Antibody recognition of an ECF sigma factor

The surface covered by this antibody Fv is largely helical, with a hydrophobic patch bordered by acidic and basic side chains. It belongs to an RNA polymerase sigma-24 subunit of the ECF subfamily, from Odoribacteraceae.

Target sequence: MQIPDSTICSLLNQGEEKGMEYLFTRYYKPLVLWAASFLNNIPQSEDLVQDFFIRLWEKRTQTSLQATTFKSFLYTSVRNLAFDRMEKKDPLRHATDLKSSDKAWEEYDTLEEEVLARVKNEIDKLPERSRQIMQCIYLQGLHYKETAAKLGISIATVNTLLVNALKKIRQAYPDITQNIILFLLLSDKKR

Starting Fv: VH: EVQLVQSGAEVKKPGESLKISCKGSGYTDTIYVVGWVRQMPGKGLEWMGIILTGYGLIRYSPSFQGQVTISADKSITTAYLQWSSLKASDTAMYYCARSDGSIPFAYWGQGTLVTVSS VL: DIVMTQTPLSSPVTLGQPASISCRSSQSLLDINGFIWLSWLQQRPGQPPRLLIYDASNRLSGVPDRFSGSGAGTDFTLKISRVEAEDVGVYYCMQNVQFRGTFGGGTKVEIK

Predicted complex (target, then binder):
């Protein structure tokens, strides 16, 4: 059962450190995925969400957080921060990518815990090299050639191992998407 | 009430490593921001970087990224500033400062003078 | 990088007279939640810095009421209504609207 927004808001408004724990538990992964739907860069998206959470903590007693608007406040704030970073790099590209952001969040949020556990179990069963390839491509955004160079293997080996890994994952969930793989790799990274 | 006590003055040679400390007392918070500030002789203040304790989130000024390491040990309420290889240009006074809730740099340490000379 | 420009560099003042210190930022210090991340610091000769003002206008507890901060956007002012001998020192503005803060160059207040 998810921690209620009213609990998080109440604790943060009171300046209680437990509010930060609950904020990270409930919202960190979804907000990173949300930011990544705009930035297409996981390290930058993690930095963005972390910076936002630190700032929220610093101003916790000066911000009147309301449970009824809290989720919208978090997602809108992260989106606006992402737009600032996109405008500095490529404003035209970011304008055309706006539509995909809601889908990434909806895809993850709608999956049953049992399905997510099955897919995560299949990822955990992968050979270390196959997992490294998936991290390069999905977490780091590397192309096949860059992945091959980084891992000291051929492009053909990258393709073969990735295709085989995706085949195994699709057996657990045939409608697997890049966003779900990305989120599950983020979850494994925190371990 | 809140106090930050920094480690004592250091005299070092170029190429040596150094780790200076900033120990806090008088508070029970486990999540707060500690920052480091450099002041070269006769010069103004330079923002070096911060750490959010409890989560280990570190942010450096571009001028100091890769030049120093900021860290903290929450169990002893101590933040650290560390060089792997000192340069003569690192000769300066170094201050730590701590947030008080929403108030940035509300408390300051007494400073640590670092002298790097051959 | 947000550049913080202070003027004047030196402010010699007769005791009991006002002093005014300006700080200009290269971009807005207002965050997405409406907070202004501008602080004023005092450094007396031979001492560590001391926070006076945060969020542009909020005086820290224990700071005399002769110190006041004002401003918004990119233009900020610290005023000392009646300068006293203990006010001698260098004053810095600081921004931390993004987690990579910067200081102004400093303004020396001295008694003439």
């Amino acid at each position: 059962m998810q921690i209620p927004d009213s609990t998080i808001c109440s604790l943060l408004n009171q300046g209680e450190e437990k509010g930060m724990e609950y904020l990270f538990t409930r919202y960190y992964k979804p907000l990173v995925l949300w930011a990544a739907s705009f930035l297409n860069n996981i390290p930058q998206s993690e930095d963005l969400v972390q910076d936002f959470f630190i700032r929220l903590w610093e101003k916790r007693t000066q911000t009147s957080l309301q449970a009824t608007t809290f989720k919208s406040f978090l997602y809108t704030s992260v989106r606006n921060l992402a737009f600032d970073r996109m405008e500095k790099k490529d404003p035209l590209r970011h304008a055309t990518d706006l539509k995909s952001s809601d889908k990434a969040w909806e895809e993850y949020d709608t999956l049953e815990e049992e399905v997510l556990a099955r897919v995560k179990n299949e990822i955990d069963k992968l050979p270390e090299r196959s997992r490294q390839i998936m991290q390069c491509i999905y977490l780091q955004g590397l192309h096949y050639k860059e992945t091959a160079a980084k891992l000291g293997i051929s492009i053909a080996t990258v393709n073969t191992l990735l295709v085989n890994a995706l085949k195994k994952i699709r057996q657990a969930y045939p409608d697997i998407t890049q966003n779900i793989i990305l989120f599950l790799l983020l979850s494994d990274k925190k371990r | 009430e809140v106090q930050l006590v920094q480690s004592g003055a250091e005299v070092k040679k170029p190429g040596e490593s150094l780790k200076i400390s900033c120990k806090g007392s008088g508070y029970t918070d486990t999540i707060y921001v500690v920052g480091w500030v450099r002041q070269m002789p006769g010069k103004g203040l330079e923002w070096m970087g911060i750490i959010l304790t409890g989560y280990g989130l570190i942010r450096y000024s571009p001028s100091f990224q890769g030049q120093v390491t900021i860290s903290a040990d929450k169990s002893i309420t101590t933040a650290y500033l560390q060089w792997s290889s000192l340069k003569a240009s690192d000769t300066a006074m170094y201050y730590c400062a701590r947030s008080d809730g929403s108030i940035p740099f509300a408390y300051w340490g007494q400073g640590t003078l670092v002298t790097v000379s051959s | 990088d947000i550049v913080m420009t202070q003027t004047p560099l030196s402010s010699p003042v007769t005791l009991g007279q006002p002093a005014s210190i300006s700080c200009r930022s290269s971009q807005s210090l207002l965050d997405i939640n409406g907070f202004i991340w501008l602080s004023w610091l005092q450094q007396r000769p031979g001492q560590p810095p001391r926070l006076l003002i945060y969020d542009a206008s909020n005086r820290l507890s224990g700071v005399p009421d002769r110190f006041s901060g004002s401003g918004a956007g990119t233009d900020f002012t610290l005023k000392i209504s009646r300068v006293e001998a203990e006010d001698v020192g260098v004053y810095y503005c600081m921004q931390n609207v993004q987690f990579r803060g910067t200081f102004g160059g400093g303004t020396k207040v001295e008694i003439k």

All structures and outcomes described here are computed predictions, and none comes from an experiment. Numbering runs sequentially along each chain. Antibody residues are marked heavy or light, and all others belong to the target. Each mutant is made from, and compared with, the running best, initially the starting Fv.

Mutant 1. Heavy Ile31→Leu with heavy Leu52→Phe greatly increases predicted affinity. In CDR-H1, the leucine keeps the isoleucine's packing against Glu17, Met20 and Trp57, along with its backbone hydrogen bonds. In CDR-H2, the old leucine meets only Ile54, whereas phenylalanine also reaches Met20 and Trp57. Fuller coverage of this hydrophobic patch is a plausible cause, although neither substitution is tested alone. Both are carried forward.

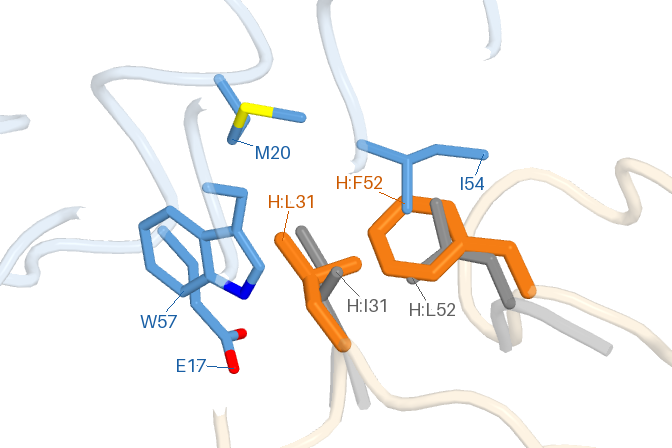
Heavy Ile31→Leu and heavy Leu52→Phe, with old side chains gray, new ones orange, and target Glu17, Met20, Ile54 and Trp57 blue. Only one of the repeated predictions is pictured each time, with dashes for its possible hydrogen bonds; the text counts only contacts that most of the models share.

Mutant 2. The combination of heavy Phe52→Trp, light Gln27→Trp and light Phe99→His scores below the running best. Heavy Trp52 extends to Phe24, while light Trp27 trades a hydrogen bond to Lys88 for packing. In CDR-L3, histidine hydrogen-bonds to Asp51, Arg55 and Glu58, where phenylalanine only packs. Heavy Ser102 loses its bond to Gln62. The new polar contacts may not repay these losses and the cost of shedding water.

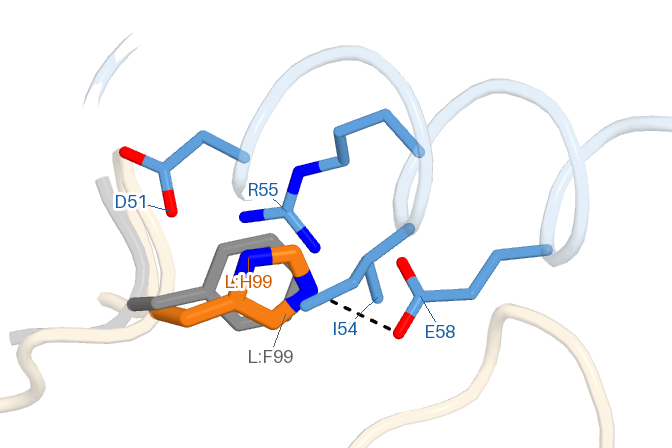
Light Phe99→His beside target Asp51, Ile54, Arg55 and Glu58.

Mutant 3. With heavy Arg59→Lys alone, the Fv is predicted to bind better. This CDR-H2 lysine preserves the salt bridges to Asp47 and Asp51 and the hydrogen bond to Gln50. Packing against Asp47 gives way to a hydrogen bond with its backbone, and heavy Leu57 gains contact with Phe24. Lysine seems to fit this acidic site better in the present background, and the mutant becomes the running best.

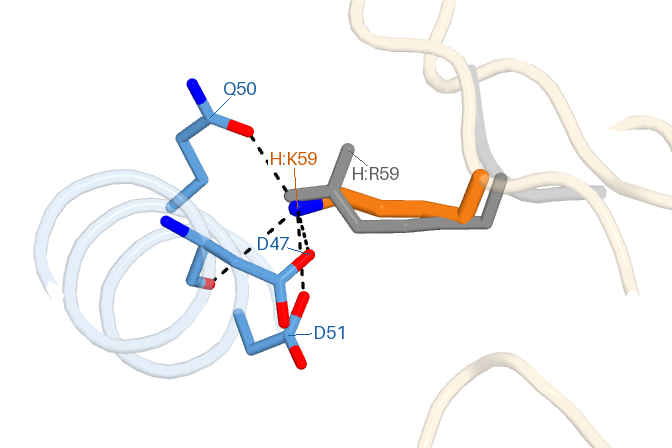
Heavy Arg59→Lys with target Asp47, Gln50 and Asp51.

Mutant 4. Heavy Leu31→Arg, heavy Val33→Leu and heavy Tyr55→Phe together decrease predicted affinity sharply. The Fv cannot be placed reliably, so only the old contacts offer clues. Arginine would bring charge against Met20 and Trp57, and leucine would add bulk where valine grazes Ile54 and Glu58. Phenylalanine lacks the hydroxyl with which tyrosine can bond to the Glu21 backbone.

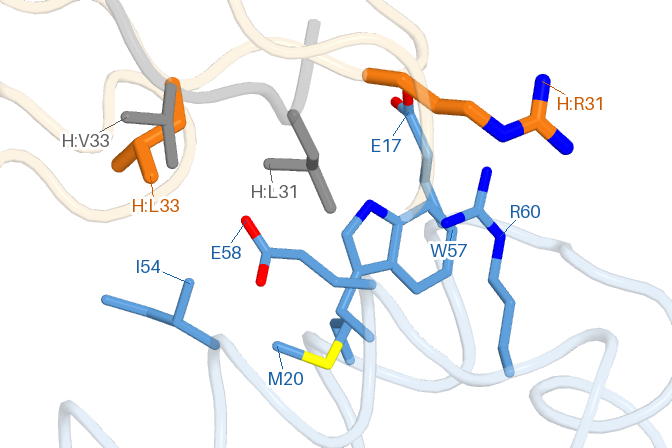
Heavy Leu31→Arg and heavy Val33→Leu, overlaid on the earlier pose near target Glu17, Met20, Ile54, Trp57 and Glu58.

Mutant 5. An Fv bearing heavy Phe52→Glu, heavy Ser99→Gln and light Ile32→Asn scores far below the running best. Its position on the target is uncertain. A carboxylate is probably a poor replacement for the ring lying against Met20, Ile54 and Trp57. However, the light isoleucine's packing with Asn80 and Leu81 is also at stake, as is the serine's marginal contact with Glu58.

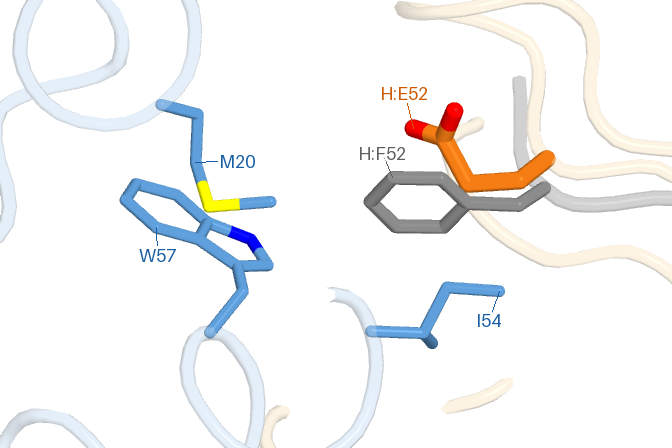
Heavy Phe52→Glu, superimposed on the earlier pose beside target Met20, Ile54 and Trp57.

Mutant 6. Heavy Leu31→Arg, heavy Lys59→Tyr and light Phe99→Trp give an Fv predicted to bind far worse. It adopts a different pose, with heavy Arg31 against Phe38 and Leu92, light Trp99 against Pro91 and His94, and heavy Tyr59 lacking a consistent partner. Losing both the leucine's packing and the lysine's salt bridges may leave too little to hold the original site.

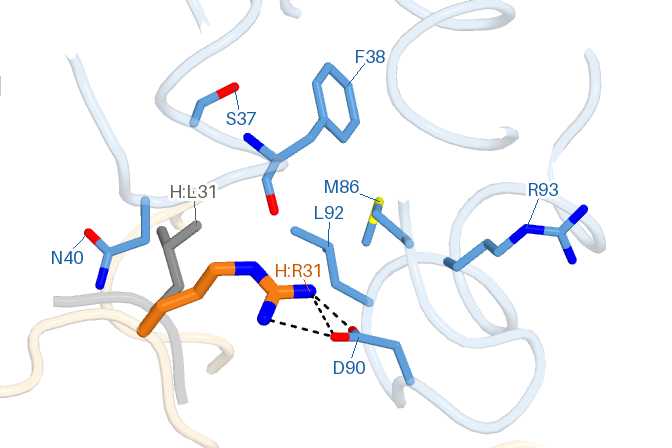
Heavy Leu31→Arg, with the earlier Fv overlaid on the new pose, among target residues including Phe38 and Leu92.

Mutant 7. Predicted affinity decreases steeply with light Asn96→Glu and light Phe99→Tyr. The asparagine makes a backbone hydrogen bond to Arg55, but the glutamate hardly reaches that residue despite its complementary charge. Tyrosine retains most of phenylalanine's packing and hydrogen-bonds to Glu58. A disturbed fit of CDR-L3 against Arg55 could be responsible, though the two effects cannot be separated.

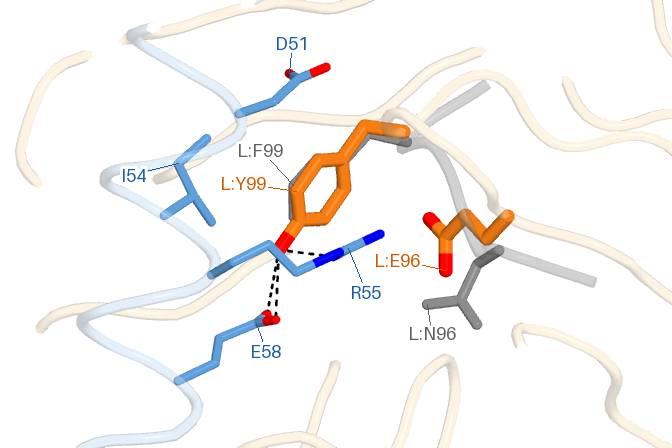
Light Asn96→Glu and light Phe99→Tyr near target Asp51, Ile54, Arg55 and Glu58.

Mutant 8. With heavy Thr30→His, heavy Tyr55→Asn and light Gln98→Asp, the Fv scores far below the running best. No dependable binding geometry emerges. The threonine's hydrogen bonds to Glu17 may be disrupted, and asparagine is probably too small and polar to cover Met20 and Phe24 as tyrosine does. The light glutamine only brushes Arg55, so its contacts explain little.

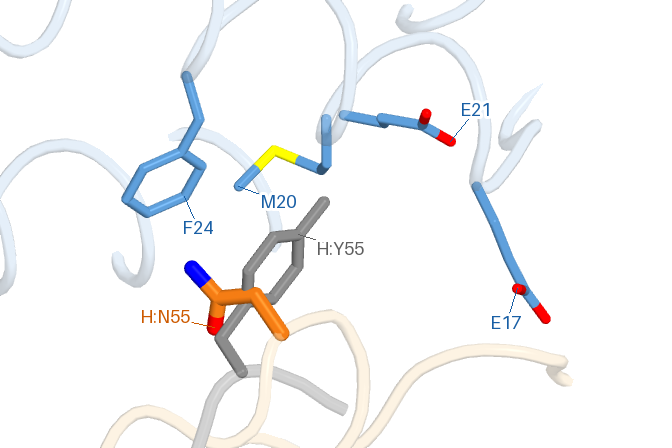
Heavy Tyr55→Asn with target Glu17, Met20, Glu21 and Phe24.

Mutant 9. Heavy Asp29→Glu, heavy Val33→Ala and light Asn96→Ser bring a large decrease in predicted affinity. Heavy position 29 remains acidic near Glu17, alanine gives up valine's faint contacts with Ile54 and Glu58, and serine keeps the backbone bond to Arg55. Elsewhere, some light-chain packing with Leu81 and Glu58 disappears while new backbone bonds form. These modest shifts do not explain so large a drop.

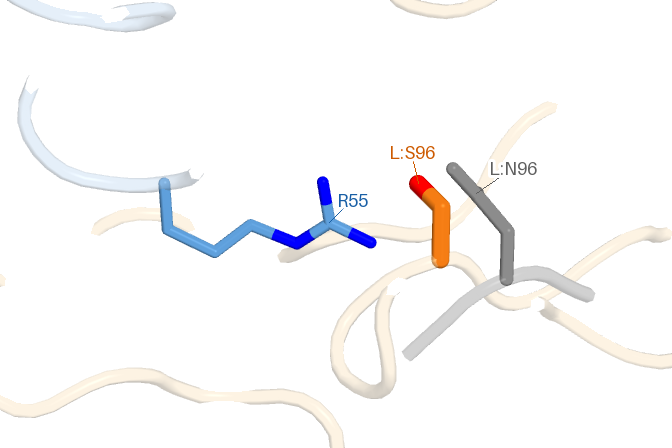
Light Asn96→Ser beside target Arg55.

Mutant 10. An Fv with heavy Thr30→Glu, heavy Lys59→Asn and heavy Ser102→His is predicted to bind much worse. Its placement is unresolved, but each substitution has a plausible cost. Glutamate would face the like charge of Glu17, and asparagine cannot form salt bridges with Asp47 and Asp51. In CDR-H3, histidine may crowd the serine's place against target Glu58 and Lys59.

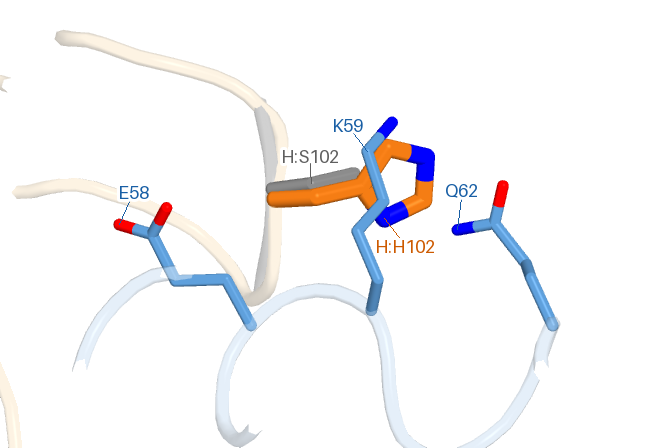
Heavy Ser102→His, overlaid on the earlier pose near target Glu58, Lys59 and Gln62.

Mutant 11. The set of heavy Leu31→Lys, light Ile32→Tyr and light Asn96→Asp scores far below the running best. Lysine keeps the leucine's contacts and adds a salt bridge to Glu21, while aspartate adds one to Arg55. Tyrosine retains contact with Leu81 but not Asn80, and light Phe99 leaves Glu58. The contacts alone hardly account for the result, though desolvating the new charges may cost more than their salt bridges return.

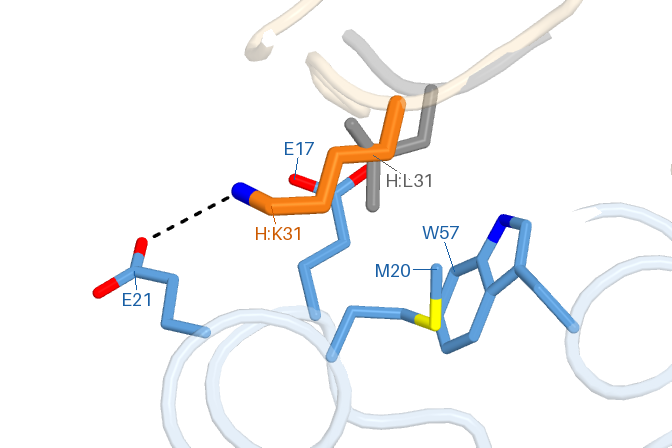
Heavy Leu31→Lys among target Glu17, Met20, Glu21 and Trp57.

Mutant 12. Light Phe35→Ala decreases predicted affinity. The CDR-L1 ring rests against target Lys59, which the methyl group scarcely reaches, and nearby light Ile32 loses contact with Leu81. This isolated substitution suggests that alanine is too small to support the loop's fit.

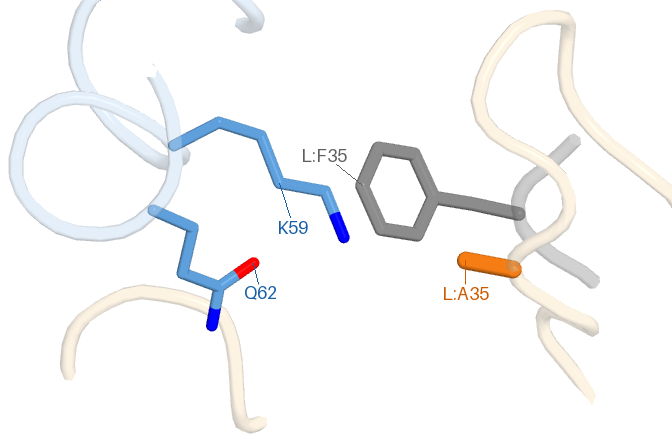
Light Phe35→Ala beside target Lys59 and Gln62.

Mutant 13. With heavy Phe52→Leu, heavy Tyr55→Leu and heavy Lys59→Arg, the Fv is predicted to bind far worse. Heavy Leu52 keeps Ile54 but gives up Met20 and Trp57. Heavy Leu55 still covers Met20 and Phe24 but lacks the bond to the Glu21 backbone. Arginine preserves the lysine's polar contacts, so removal of the aromatic side chains is the likelier main cause.

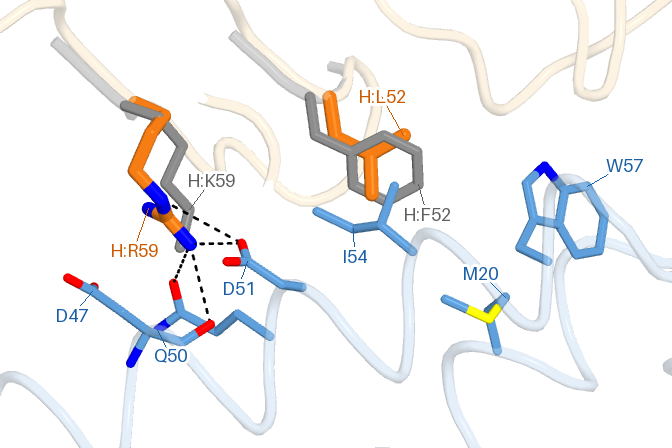
Heavy Lys59→Arg and heavy Phe52→Leu with target Met20, Asp47, Gln50, Asp51, Ile54 and Trp57.

Mutant 14. The combination of heavy Leu57→Ile, heavy Lys59→Arg and light Phe99→Val scores above the running best. Isoleucine holds Gln50 and Ile54 while releasing Phe24, arginine maintains the salt bridges, and heavy Tyr55 gains packing with Glu21. Of the phenylalanine's partners, valine keeps only Asp51, so the contacts offer no clear explanation. Since lysine outscores arginine in mutant 3, the benefit may lie with the other substitutions or with the combination. All three are carried forward.

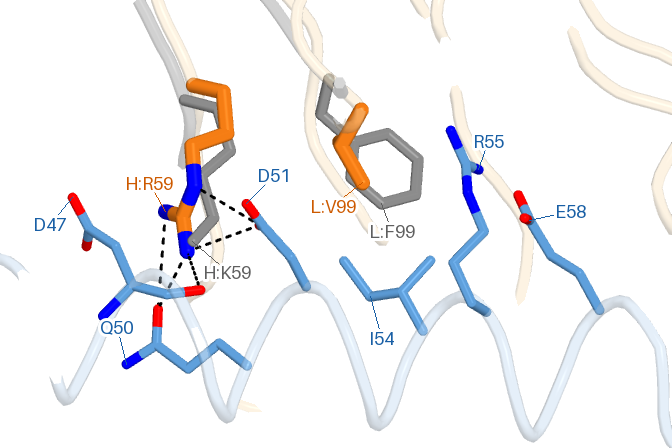
Heavy Lys59→Arg and light Phe99→Val with target Asp47, Gln50, Asp51, Ile54, Arg55 and Glu58.

Mutant 15. Light Phe35→Asn leaves predicted affinity essentially unchanged. Packing against target Lys59 dwindles to a glancing contact, and heavy Ser102 loses its hydrogen bond to that lysine. The ring thus appears dispensable here. The contrast with alanine may reflect asparagine's greater size and polarity, or the altered background. The running best keeps phenylalanine.

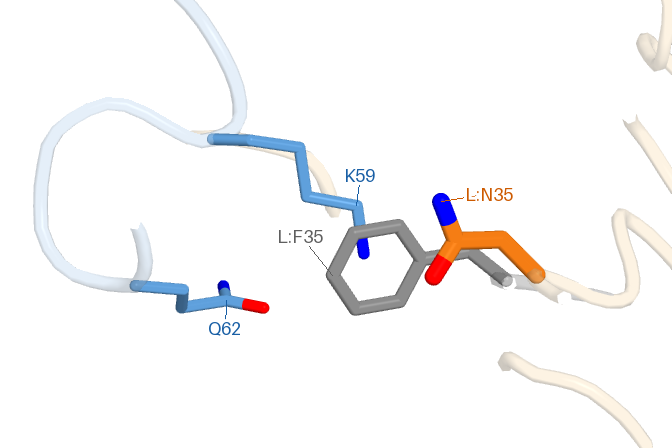
Light Phe35→Asn beside target Lys59 and Gln62.

The best design overall is mutant 14, which has a confidently modelled interface and is predicted to bind far better than the start. Its net substitutions are heavy Ile31→Leu, heavy Leu52→Phe, heavy Leu57→Ile and light Phe99→Val.

Final Fv: VH: EVQLVQSGAEVKKPGESLKISCKGSGYTDTLYVVGWVRQMPGKGLEWMGIIFTGYGIIRYSPSFQGQVTISADKSITTAYLQWSSLKASDTAMYYCARSDGSIPFAYWGQGTLVTVSS VL: DIVMTQTPLSSPVTLGQPASISCRSSQSLLDINGFIWLSWLQQRPGQPPRLLIYDASNRLSGVPDRFSGSGAGTDFTLKISRVEAEDVGVYYCMQNVQVRGTFGGGTKVEIK

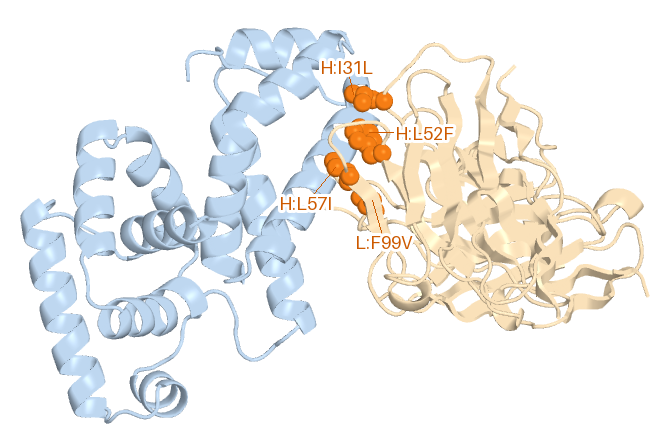
The whole final complex, with the target pale blue, the Fv pale orange and side chains that differ from the start as orange spheres.

Against this target, the predictions favor hydrophobic coverage of Met20, Phe24, Ile54 and Trp57, supplied by leucine at heavy 31, phenylalanine at heavy 52, tyrosine at heavy 55 and a branched aliphatic residue at heavy 57. They also favor lysine or arginine at heavy 59, facing Asp47 and Asp51. Compact, neutral polar residues provide hydrogen bonds: heavy Thr30 to Glu17, heavy Ser102 to target Lys59, and the light Asn96 backbone to Arg55. Light Trp37 and light Asp55 also engage target Lys59 but are never varied. Light 99 accepts valine, and light 35 tolerates asparagine, although alanine scores lower.

The predictions disfavor mutants that put charge at heavy 30, heavy 31, heavy 52 or light 96, remove it from heavy 59, or strip the rings from CDR-H2. These warnings rest on combined substitutions, so each is an inference. Added salt bridges or hydrogen bonds are no guarantee of higher predicted affinity on this surface.